The target is a peroxiredoxin from Actinomycetes: MMRHARLVAVVVAAAALFAGCSDGQVQRDGDSDRSGYIEGDGAVSTYPPAEREPAPDFSGPLLDGDDTFELADAAGDVVVLNVWGSWCPPCRKEAPGLQAVHEALRDQGVRFVGVNTRDDETAANAFEDEFGITYPSVFDPKGEALLAFRKTVPPGAIPSTLVIDRQGRIAARVLGAISETSLRQLVADIAAEDPTAS

The starting antibody Fv, numbered sequentially along each chain: VH: QVQLQESGPGLVKPSQTLSLSCTVSGGSEDDWWLMTSWIRQYPGKGLEWIGYIDFFGETDYNPSLKSRITISQHTSENQFSLKLNSVTVADTAVYYCARPNGENNSPSPLAIWGQGTMVTVSS VL: QSVLTQPPSASGSPGQSVTISCTGTSSDVEDLRFVSWYQHHPGKAPKLIISEVSNRPSGVPDRFSGSKSGNTASLTVSGLQAEDEAEYYCSSLADSDRLVFGGGTKLTVL

Folding the sequences together gives this model.
Amino acid sequence: MMRHARLVAVVVAAAALFAGCSDGQVQRDGDSDRSGYIEGDGAVSTYPPAEREPAPDFSGPLLDGDDTFELADAAGDVVVLNVWGSWCPPCRKEAPGLQAVHEALRDQGVRFVGVNTRDDETAANAFEDEFGITYPSVFDPKGEALLAFRKTVPPGAIPSTLVIDRQGRIAARVLGAISETSLRQLVADIAAEDPTAS
Amino acid sequence: QVQLQESGPGLVKPSQTLSLSCTVSGGSEDDWWLMTSWIRQYPGKGLEWIGYIDFFGETDYNPSLKSRITISQHTSENQFSLKLNSVTVADTAVYYCARPNGENNSPSPLAIWGQGTMVTVSS
Amino acid sequence: QSVLTQPPSASGSPGQSVTISCTGTSSDVEDLRFVSWYQHHPGKAPKLIISEVSNRPSGVPDRFSGSKSGNTASLTVSGLQAEDEAEYYCSSLADSDRLVFGGGTKLTVL
């Protein structure tokens, strides 16, 4: 006997009244089109400061090193965290732009860190050499460190980019590849925010 | 433009293994890195996710079906397959393959669907 | 039973608005951050109409909109047309990686 069949959970459809307020994700600019797909870019979501959630604790060993990255050590900086794999064609597409934005904004308290996943060290290092990547990456071959972000980044969403504001809150999320121009503007806007605003 | 087409038997007897193929056509070489899912719909019922396979051939299955399912990729033939062992009348359904669209590789959302293939399990 | 609960049916007259709910019934889907909506006409493939709560894919009419409040996602079809008569399914991730579908809602255009 089906136990849930005819139980209609009629939820009052007041959700439309809260659509603009309860949706903390910001899609591409412009009108009623809230699609997650921007021409030439992945799905970009930005969050107003009052709606930002704290980034989870995150740490892991760096590629090629004895060192460990700890997100908590970047407090006060804007952190651009990029999930990537050397095997990933859209990751290869976006890599030059990520490096260019890193170089452009490094002196403004902007710190880039990659998260290399489902990969091996030799292939990851070859990728970094090929694209001239100078920011460090966490080595997370089994995706275990990435589980910290599972409420923000859907499993398997590679590449993904998170922008974490100076107060350690998730300010933006990009699913898929992003262009240099869009990333530069996104990160620069967040980096220019008043650190005392909430 | 990527297209998906399911194929397989229309009728399978109880206790046998159901074997289905999903043929991928169109699109670019880069589209092969995307996940492919199998979904089914019982007659008069809703949709049920069966499982997926990713570019590396790694799979995840609906726990209720896990002991009976194998999803495989056949890259040289641009195909994915679903095998479901020990079928019963409860496995009668329309079977779909589906995959994401765009530049991420996530099990949701499923943007591209095949037209489906009906499978009847009957003596 | 699905961990996503939808009403089994909904109806409206042409030009009206109809809202279909999707409520998570377990802690694994209470957030509904990744809810999607599919339209399914009999004999055709399901069609993605909303992704990630409120994103509308290219080619989907803007009379389809999505939202959420708490553990309930909603699909609103405004300016109802005869071709909107279909089954509508919400879906989300359970346990962060398992795709689940709601039971479906049959929308009738009167």

All structures and binding effects described here are predicted by computation, and none has been measured.

What does light-chain F34K do in CDR-L1?

Result: This candidate is less likely to bind than the starting design, by the model. Phe34 rests against target Pro154, whereas the lysine version cannot be placed reliably. A flexible, charged side chain is probably a poor substitute for a ring on this nonpolar surface.

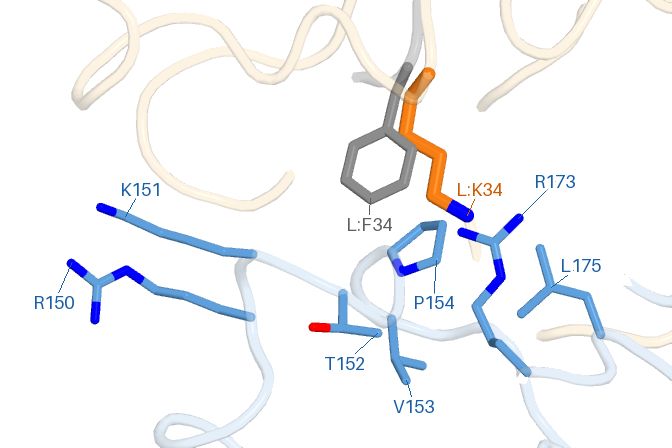
Light-chain F34K on the earlier pose near target Pro154, with the old side chain gray, the new one orange and target residues blue. These views use one predicted model apiece and draw its polar contacts as dashes; a bond that most other predictions lack is treated as absent in the text.

How does light-chain L93M fare in CDR-L3?

Result: The predicted chance of binding is about unchanged, so the starting design remains the incumbent. Leu93 grazes target Pro155, and methionine holds no lasting contact. The pose shifts, and heavy-chain Ser106 gains a hydrogen bond to the Pro155 backbone.

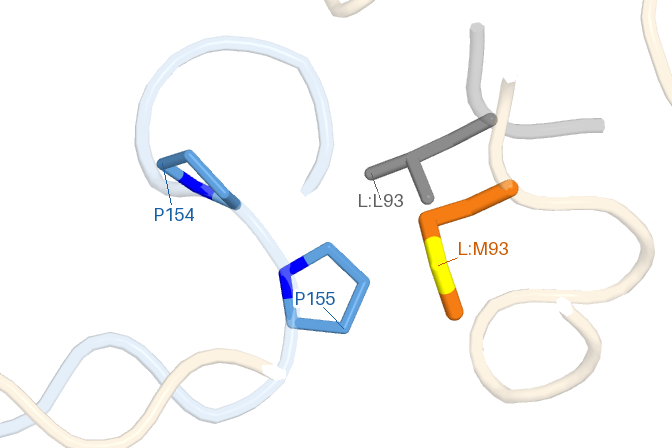
Light-chain L93M beside target Pro154 and Pro155.

What about heavy-chain F56I + E103Y + N105K?

Result: Binding becomes far less likely, by the model. In the incumbent, CDR-H2 Phe56 lies against target Trp87 and Arg118. In CDR-H3, Glu103 touches Pro90 and pairs with Lys93, while Asn105 skims Pro155 through Ile158. No dependable pose emerges. Losing the ring or the salt bridge could be responsible.

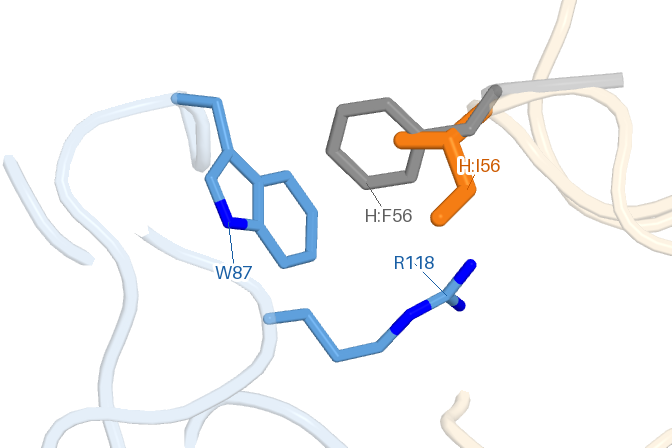
Heavy-chain F56I on the earlier pose, with target Trp87 and Arg118.

What follows from heavy-chain E103M + light-chain F34Q?

Result: The model finds this candidate less likely to bind. In a different pose, Met103 meets target Arg150 instead of Pro90 and Lys93, and Gln34 loses the contact with Pro154. Removing a charge pair and removing a nonpolar ring may each contribute.

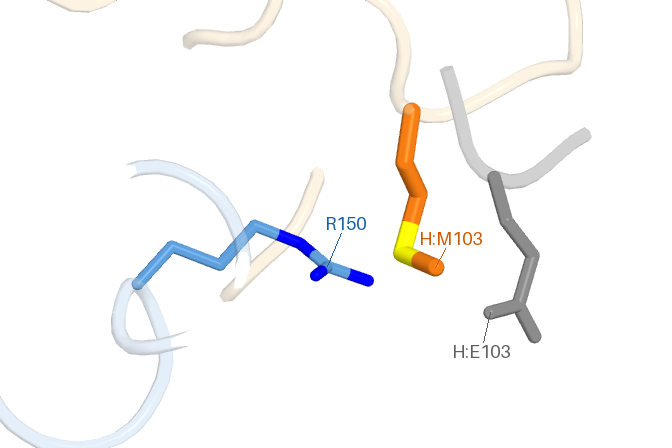
Heavy-chain E103M near target Arg150, with the old binder laid onto the new pose.

How does heavy-chain L34Q + S106R compare?

Result: The modelled likelihood of binding falls sharply, and the pose is uncertain. Leu34 in CDR-H1 has no regular target contact, while Ser106 in CDR-H3 nestles against target Ala157. Arginine may be too bulky there, though Gln34 could also disturb its own loop.

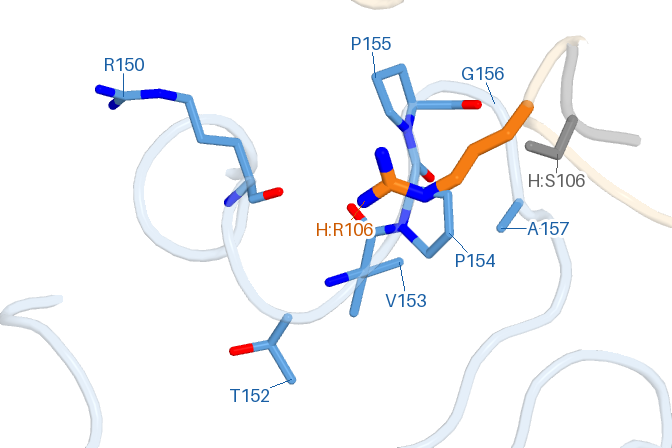
Heavy-chain S106R on the earlier pose, beside target Pro154 through Ala157.

What happens with heavy-chain E58D + P107T and light-chain F34Y?

Result: By the model, this candidate is much less likely to bind. It has no reliable pose. Glu58 in CDR-H2 pairs with target Arg118, Pro107 brushes Pro155, and Phe34 covers Pro154. A shorter acid, a looser CDR-H3 and an added hydroxyl are all plausible causes.

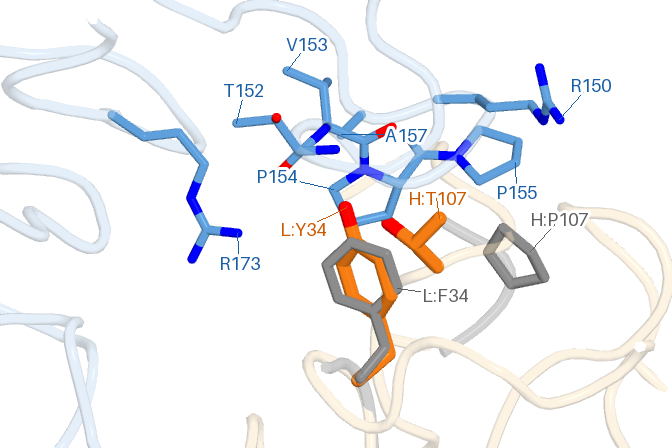
Light-chain F34Y and heavy-chain P107T on the earlier pose, near target Pro154 and Pro155.

And heavy-chain D54G + light-chain R56I?

Result: Predicted binding is far less likely, with no trustworthy pose. Asp54 in CDR-H2 forms a salt bridge with target Arg118, which glycine cannot do. Arg56 in CDR-L2 only grazes Ser32, so the missing acid seems the likelier cause.

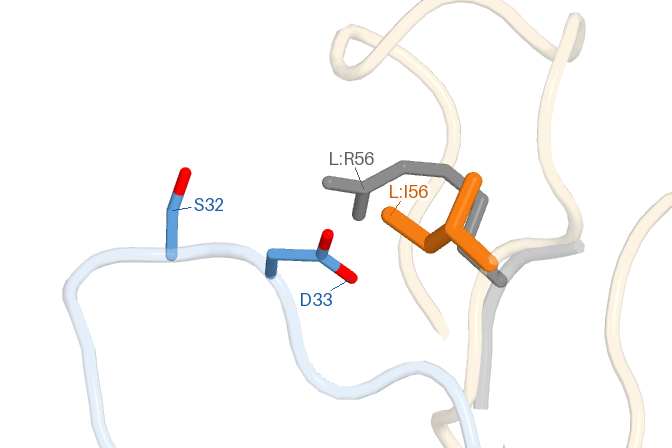
Light-chain R56I on the earlier pose, near target Ser32 and Asp33.

What does light-chain S96D bring to CDR-L3?

Result: It is more likely to bind, by the model, and becomes the incumbent. Ser96 skims target Pro155, while Asp96 lightly touches Arg150, whose positive charge may favor an acid nearby. As the pose shifts, heavy-chain Asn105 hydrogen-bonds backbone to backbone with Ala157. Light-chain Arg33 bonds to the Arg150 backbone and Phe34 reaches Val153, although Asn55 leaves target Arg34.

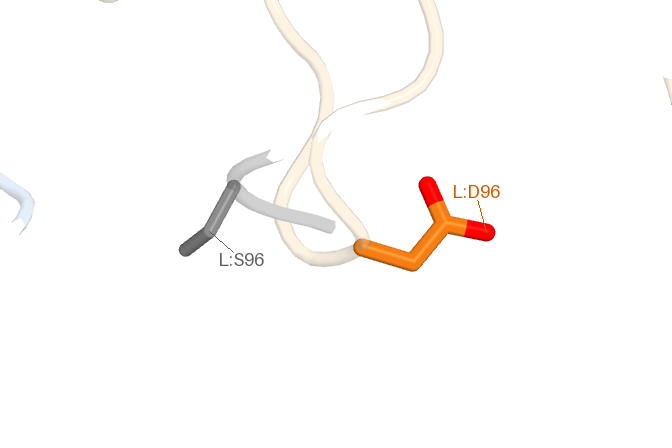
Light-chain S96D, with the old binder laid onto the new pose and no target residue close enough to draw.

Where does light-chain F34W + S58R lead?

Result: The model rates binding more likely, and both replacements carry forward. Phe34 covers target Thr152, Val153 and Pro154, and the larger tryptophan also reaches Lys151. Position 58 in CDR-L2 has no stable contact before or after. Backbone hydrogen bonds rearrange too: heavy-chain Ser106 gains Pro155, Asn105 loses Ala157, and light-chain Arg33 switches from Arg150 to Lys151. Broader packing may help, but neither replacement is tested alone.

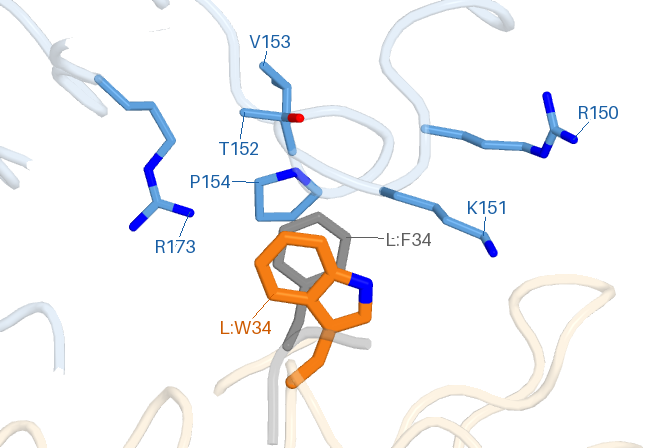
Light-chain F34W against target Lys151 through Pro154.

What comes of heavy-chain N101Q + light-chain R33E?

Result: This candidate is less likely to bind than the incumbent, by the model. Position 101 in CDR-H3 stays off the target. Arg33 in CDR-L1 leans on target Lys151 and bonds to its backbone, while glutamate, no hydrogen-bond donor, merely brushes it. Light-chain Asp31 gains a salt bridge with Lys151, apparently too little to compensate, and heavy-chain Asn104 leaves Ala157.

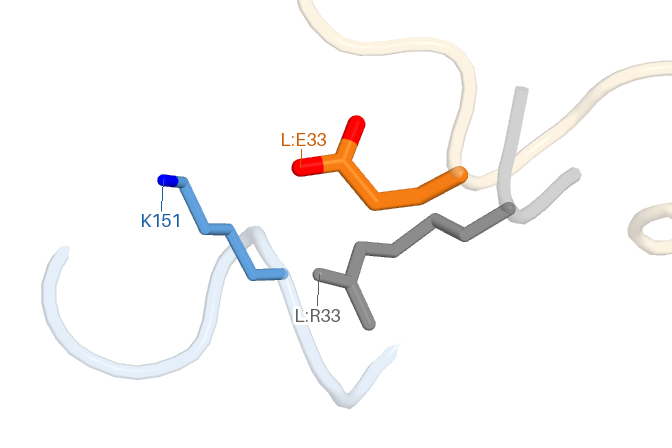
Light-chain R33E beside target Lys151.

How about heavy-chain E58Y + light-chain R58N?

Result: The predicted chance of binding drops steeply. Glu58's salt bridge with target Arg118 gives way to a glancing tyrosine contact, while light-chain position 58 still has no steady partner. The lost charge pair is the more visible explanation, though not an isolated one.

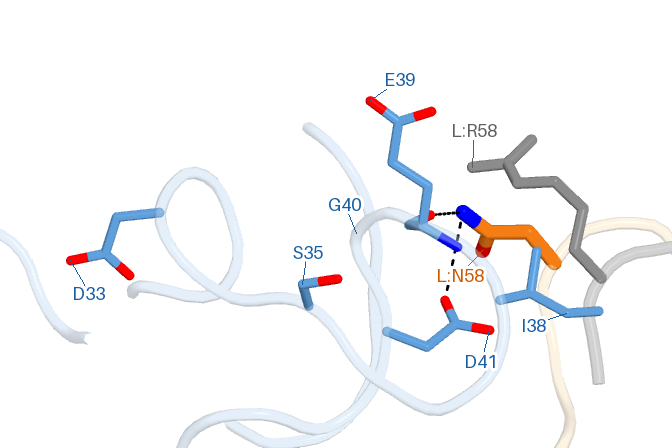
Light-chain R58N near target Asp33, Glu39 and Asp41.

What is the effect of light-chain R33Y + R56T?

Result: Binding is less likely, by the model. Tyr33 still lies against target Lys151 but lacks arginine's backbone hydrogen bond, and Thr56 loses faint contacts with Ser32 and Asp33. Packing alone may be insufficient at position 33.

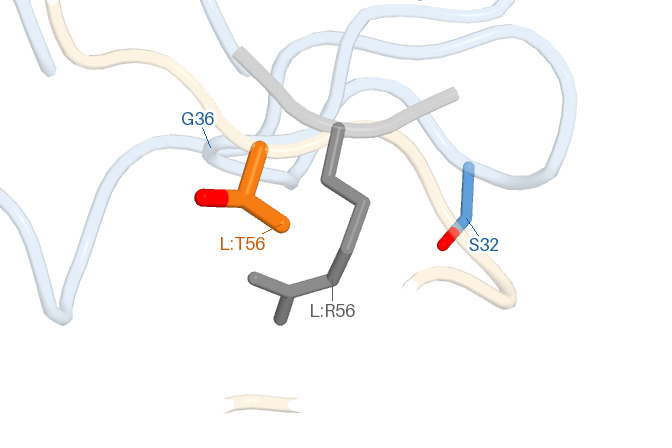
Light-chain R56T near target Ser32 and Gly36.

What does light-chain D31E do on its own?

Result: The model sees about the same likelihood of binding, and the incumbent stays. Neither acid at this CDR-L1 position holds a target contact, although heavy-chain Ser106 slips away from Ala157.

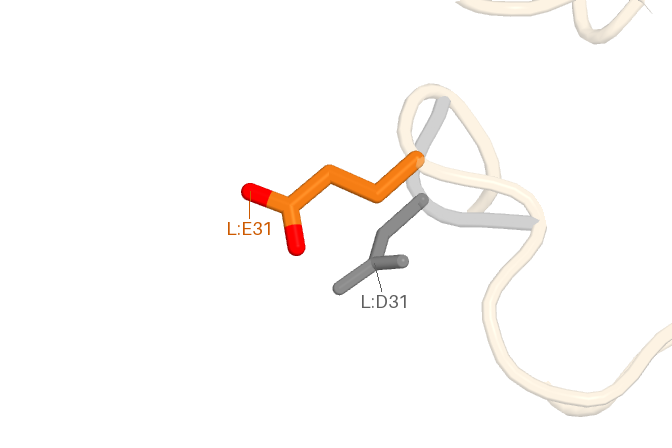
Light-chain D31E, with the old binder laid onto the new pose and no target residue within drawing range.

How do heavy-chain N105G + S106A and light-chain D31Y fare together?

Result: They leave the design less likely to bind, by the model. Gly105 loses Asn105's backbone bond with target Gly156. Ala106 keeps its contacts with Gly156 and Ala157 but, lacking a hydroxyl, drops the bond to Pro155. Tyr31 finds no partner, and heavy-chain Trp33 leaves Pro89. A less firmly anchored CDR-H3 may explain the decline.

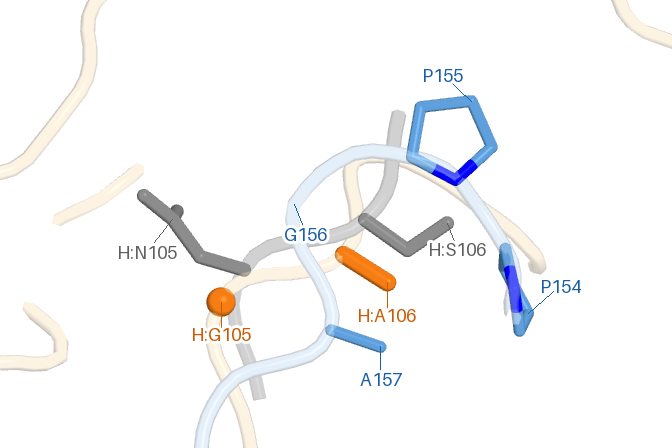
Heavy-chain N105G and S106A along target Pro154 through Ala157.

What about heavy-chain N104L + light-chain D31H?

Result: The model judges binding less likely. Asn104 in CDR-H3 touches target Ala157, and leucine extends to Leu175 and Gly176, while position 31 remains unengaged. Heavy-chain Asn105 gains a backbone bond with Ala157, but Ser106 loses its bond to Pro155 and light-chain Arg33 stops packing against Lys151. These trades do not clearly explain the outcome.

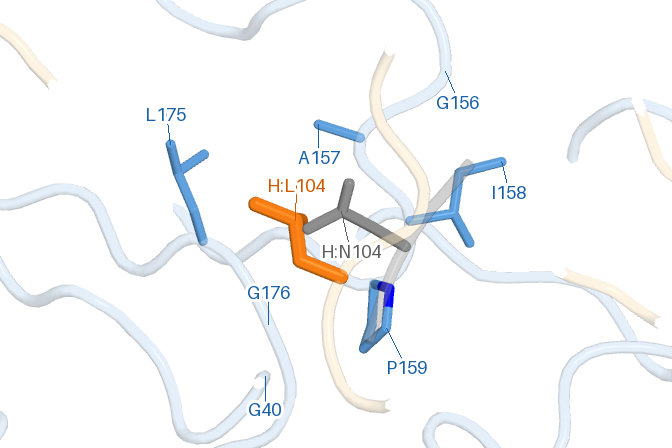
Heavy-chain N104L among target Ala157, Leu175 and Gly176.

What follows from heavy-chain S106V + light-chain W34Y?

Result: This candidate is far less likely to bind, by the model. Val106 only grazes target Pro154, giving up serine's contacts with Pro155, Gly156 and Ala157. Tyr34 keeps Pro154 but swaps tryptophan's wider packing for backbone hydrogen bonds to Arg150, Thr152 and Val153. Branched valine may crowd the loop, or tyrosine's hydroxyl may pull it into a poorer fit.

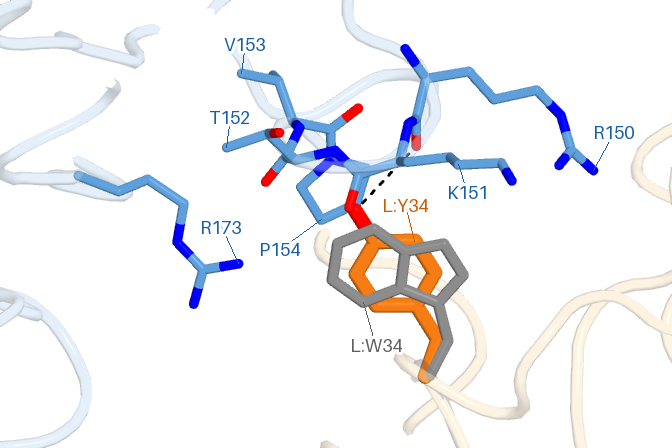
Light-chain W34Y near target Arg150 through Pro154, with the old binder laid onto the new pose.

What happens with heavy-chain P109R and light-chain D31E + W34F?

Result: Binding is more likely, by the model, and all three replacements are kept. Pro109 in CDR-H3 has no lasting contact, whereas arginine hydrogen-bonds to the backbone of target Leu175. Glu31 brushes Lys151, and Phe34 covers the same stretch as tryptophan. Heavy-chain Trp33 gains Cys88 and Ile158, and Asn104 bonds to the Pro159 backbone. Meanwhile, heavy-chain Ser106 lets go of Pro155 and Ala157, and light-chain Arg33 loses its bond to Lys151. Arg109 is a plausible contributor, since D31E alone changes little, but its effect is not isolated.

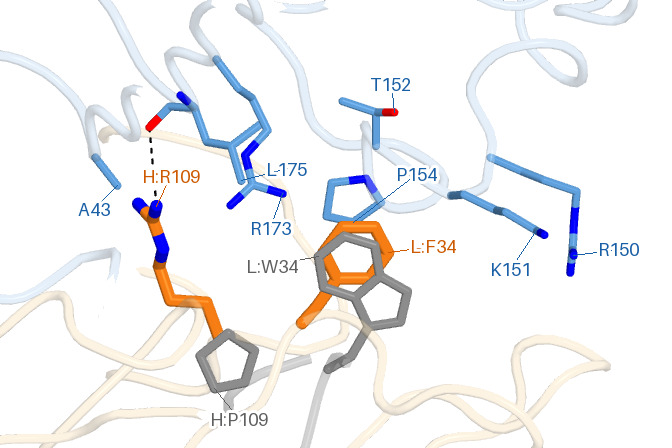
Light-chain W34F and heavy-chain P109R near target Lys151, Pro154 and Leu175.

This candidate is the best overall, with a confidently predicted interface, and by the model it is far more likely to bind than the start. It carries heavy-chain P109R and light-chain D31E + S58R + S96D.

The final design: VH: QVQLQESGPGLVKPSQTLSLSCTVSGGSEDDWWLMTSWIRQYPGKGLEWIGYIDFFGETDYNPSLKSRITISQHTSENQFSLKLNSVTVADTAVYYCARPNGENNSPSRLAIWGQGTMVTVSS VL: QSVLTQPPSASGSPGQSVTISCTGTSSDVEELRFVSWYQHHPGKAPKLIISEVSNRPRGVPDRFSGSKSGNTASLTVSGLQAEDEAEYYCSSLADDDRLVFGGGTKLTVL

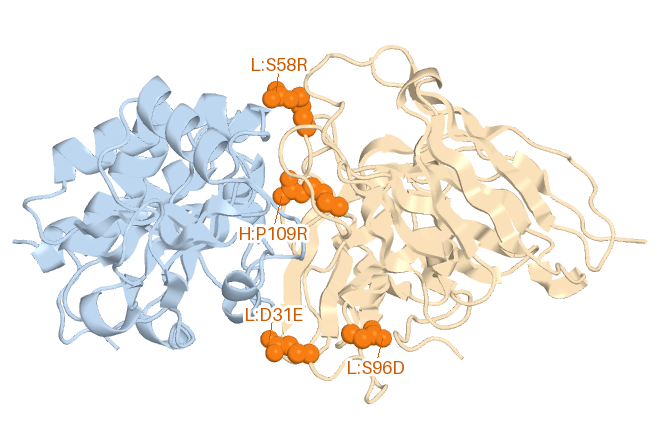
The final complex, with the target pale blue, the binder pale orange and side chains that differ from the start as orange spheres.

What, then, does this target want? The predictions favor acids at heavy-chain 54 and 58 to pair with Arg118, with aromatic Phe56 and Trp33 covering the patch from Trp87 to Pro90. Along target Pro154 through Pro159, they favor a close-fitting CDR-H3, with Asn104 and Asn105 bonding to backbone, a small Ser106, and Arg109 reaching Leu175.

On the light chain, they favor phenylalanine or tryptophan at 34 over target Lys151 through Pro154, and arginine at 33 as a donor to the backbone, despite nearby positive charge. Acidic CDR-L3 residues suit Arg150: Asp96 helps on its own, and Asp97 forms the salt bridge in the final pose, where light-chain Arg58 also pairs with Glu39.

The predictions disfavor lysine at light-chain 34. On the weaker evidence of combined replacements, they also discourage glutamine or tyrosine there, bulky residues at heavy-chain 106, and removing or shortening the acids that face Arg118.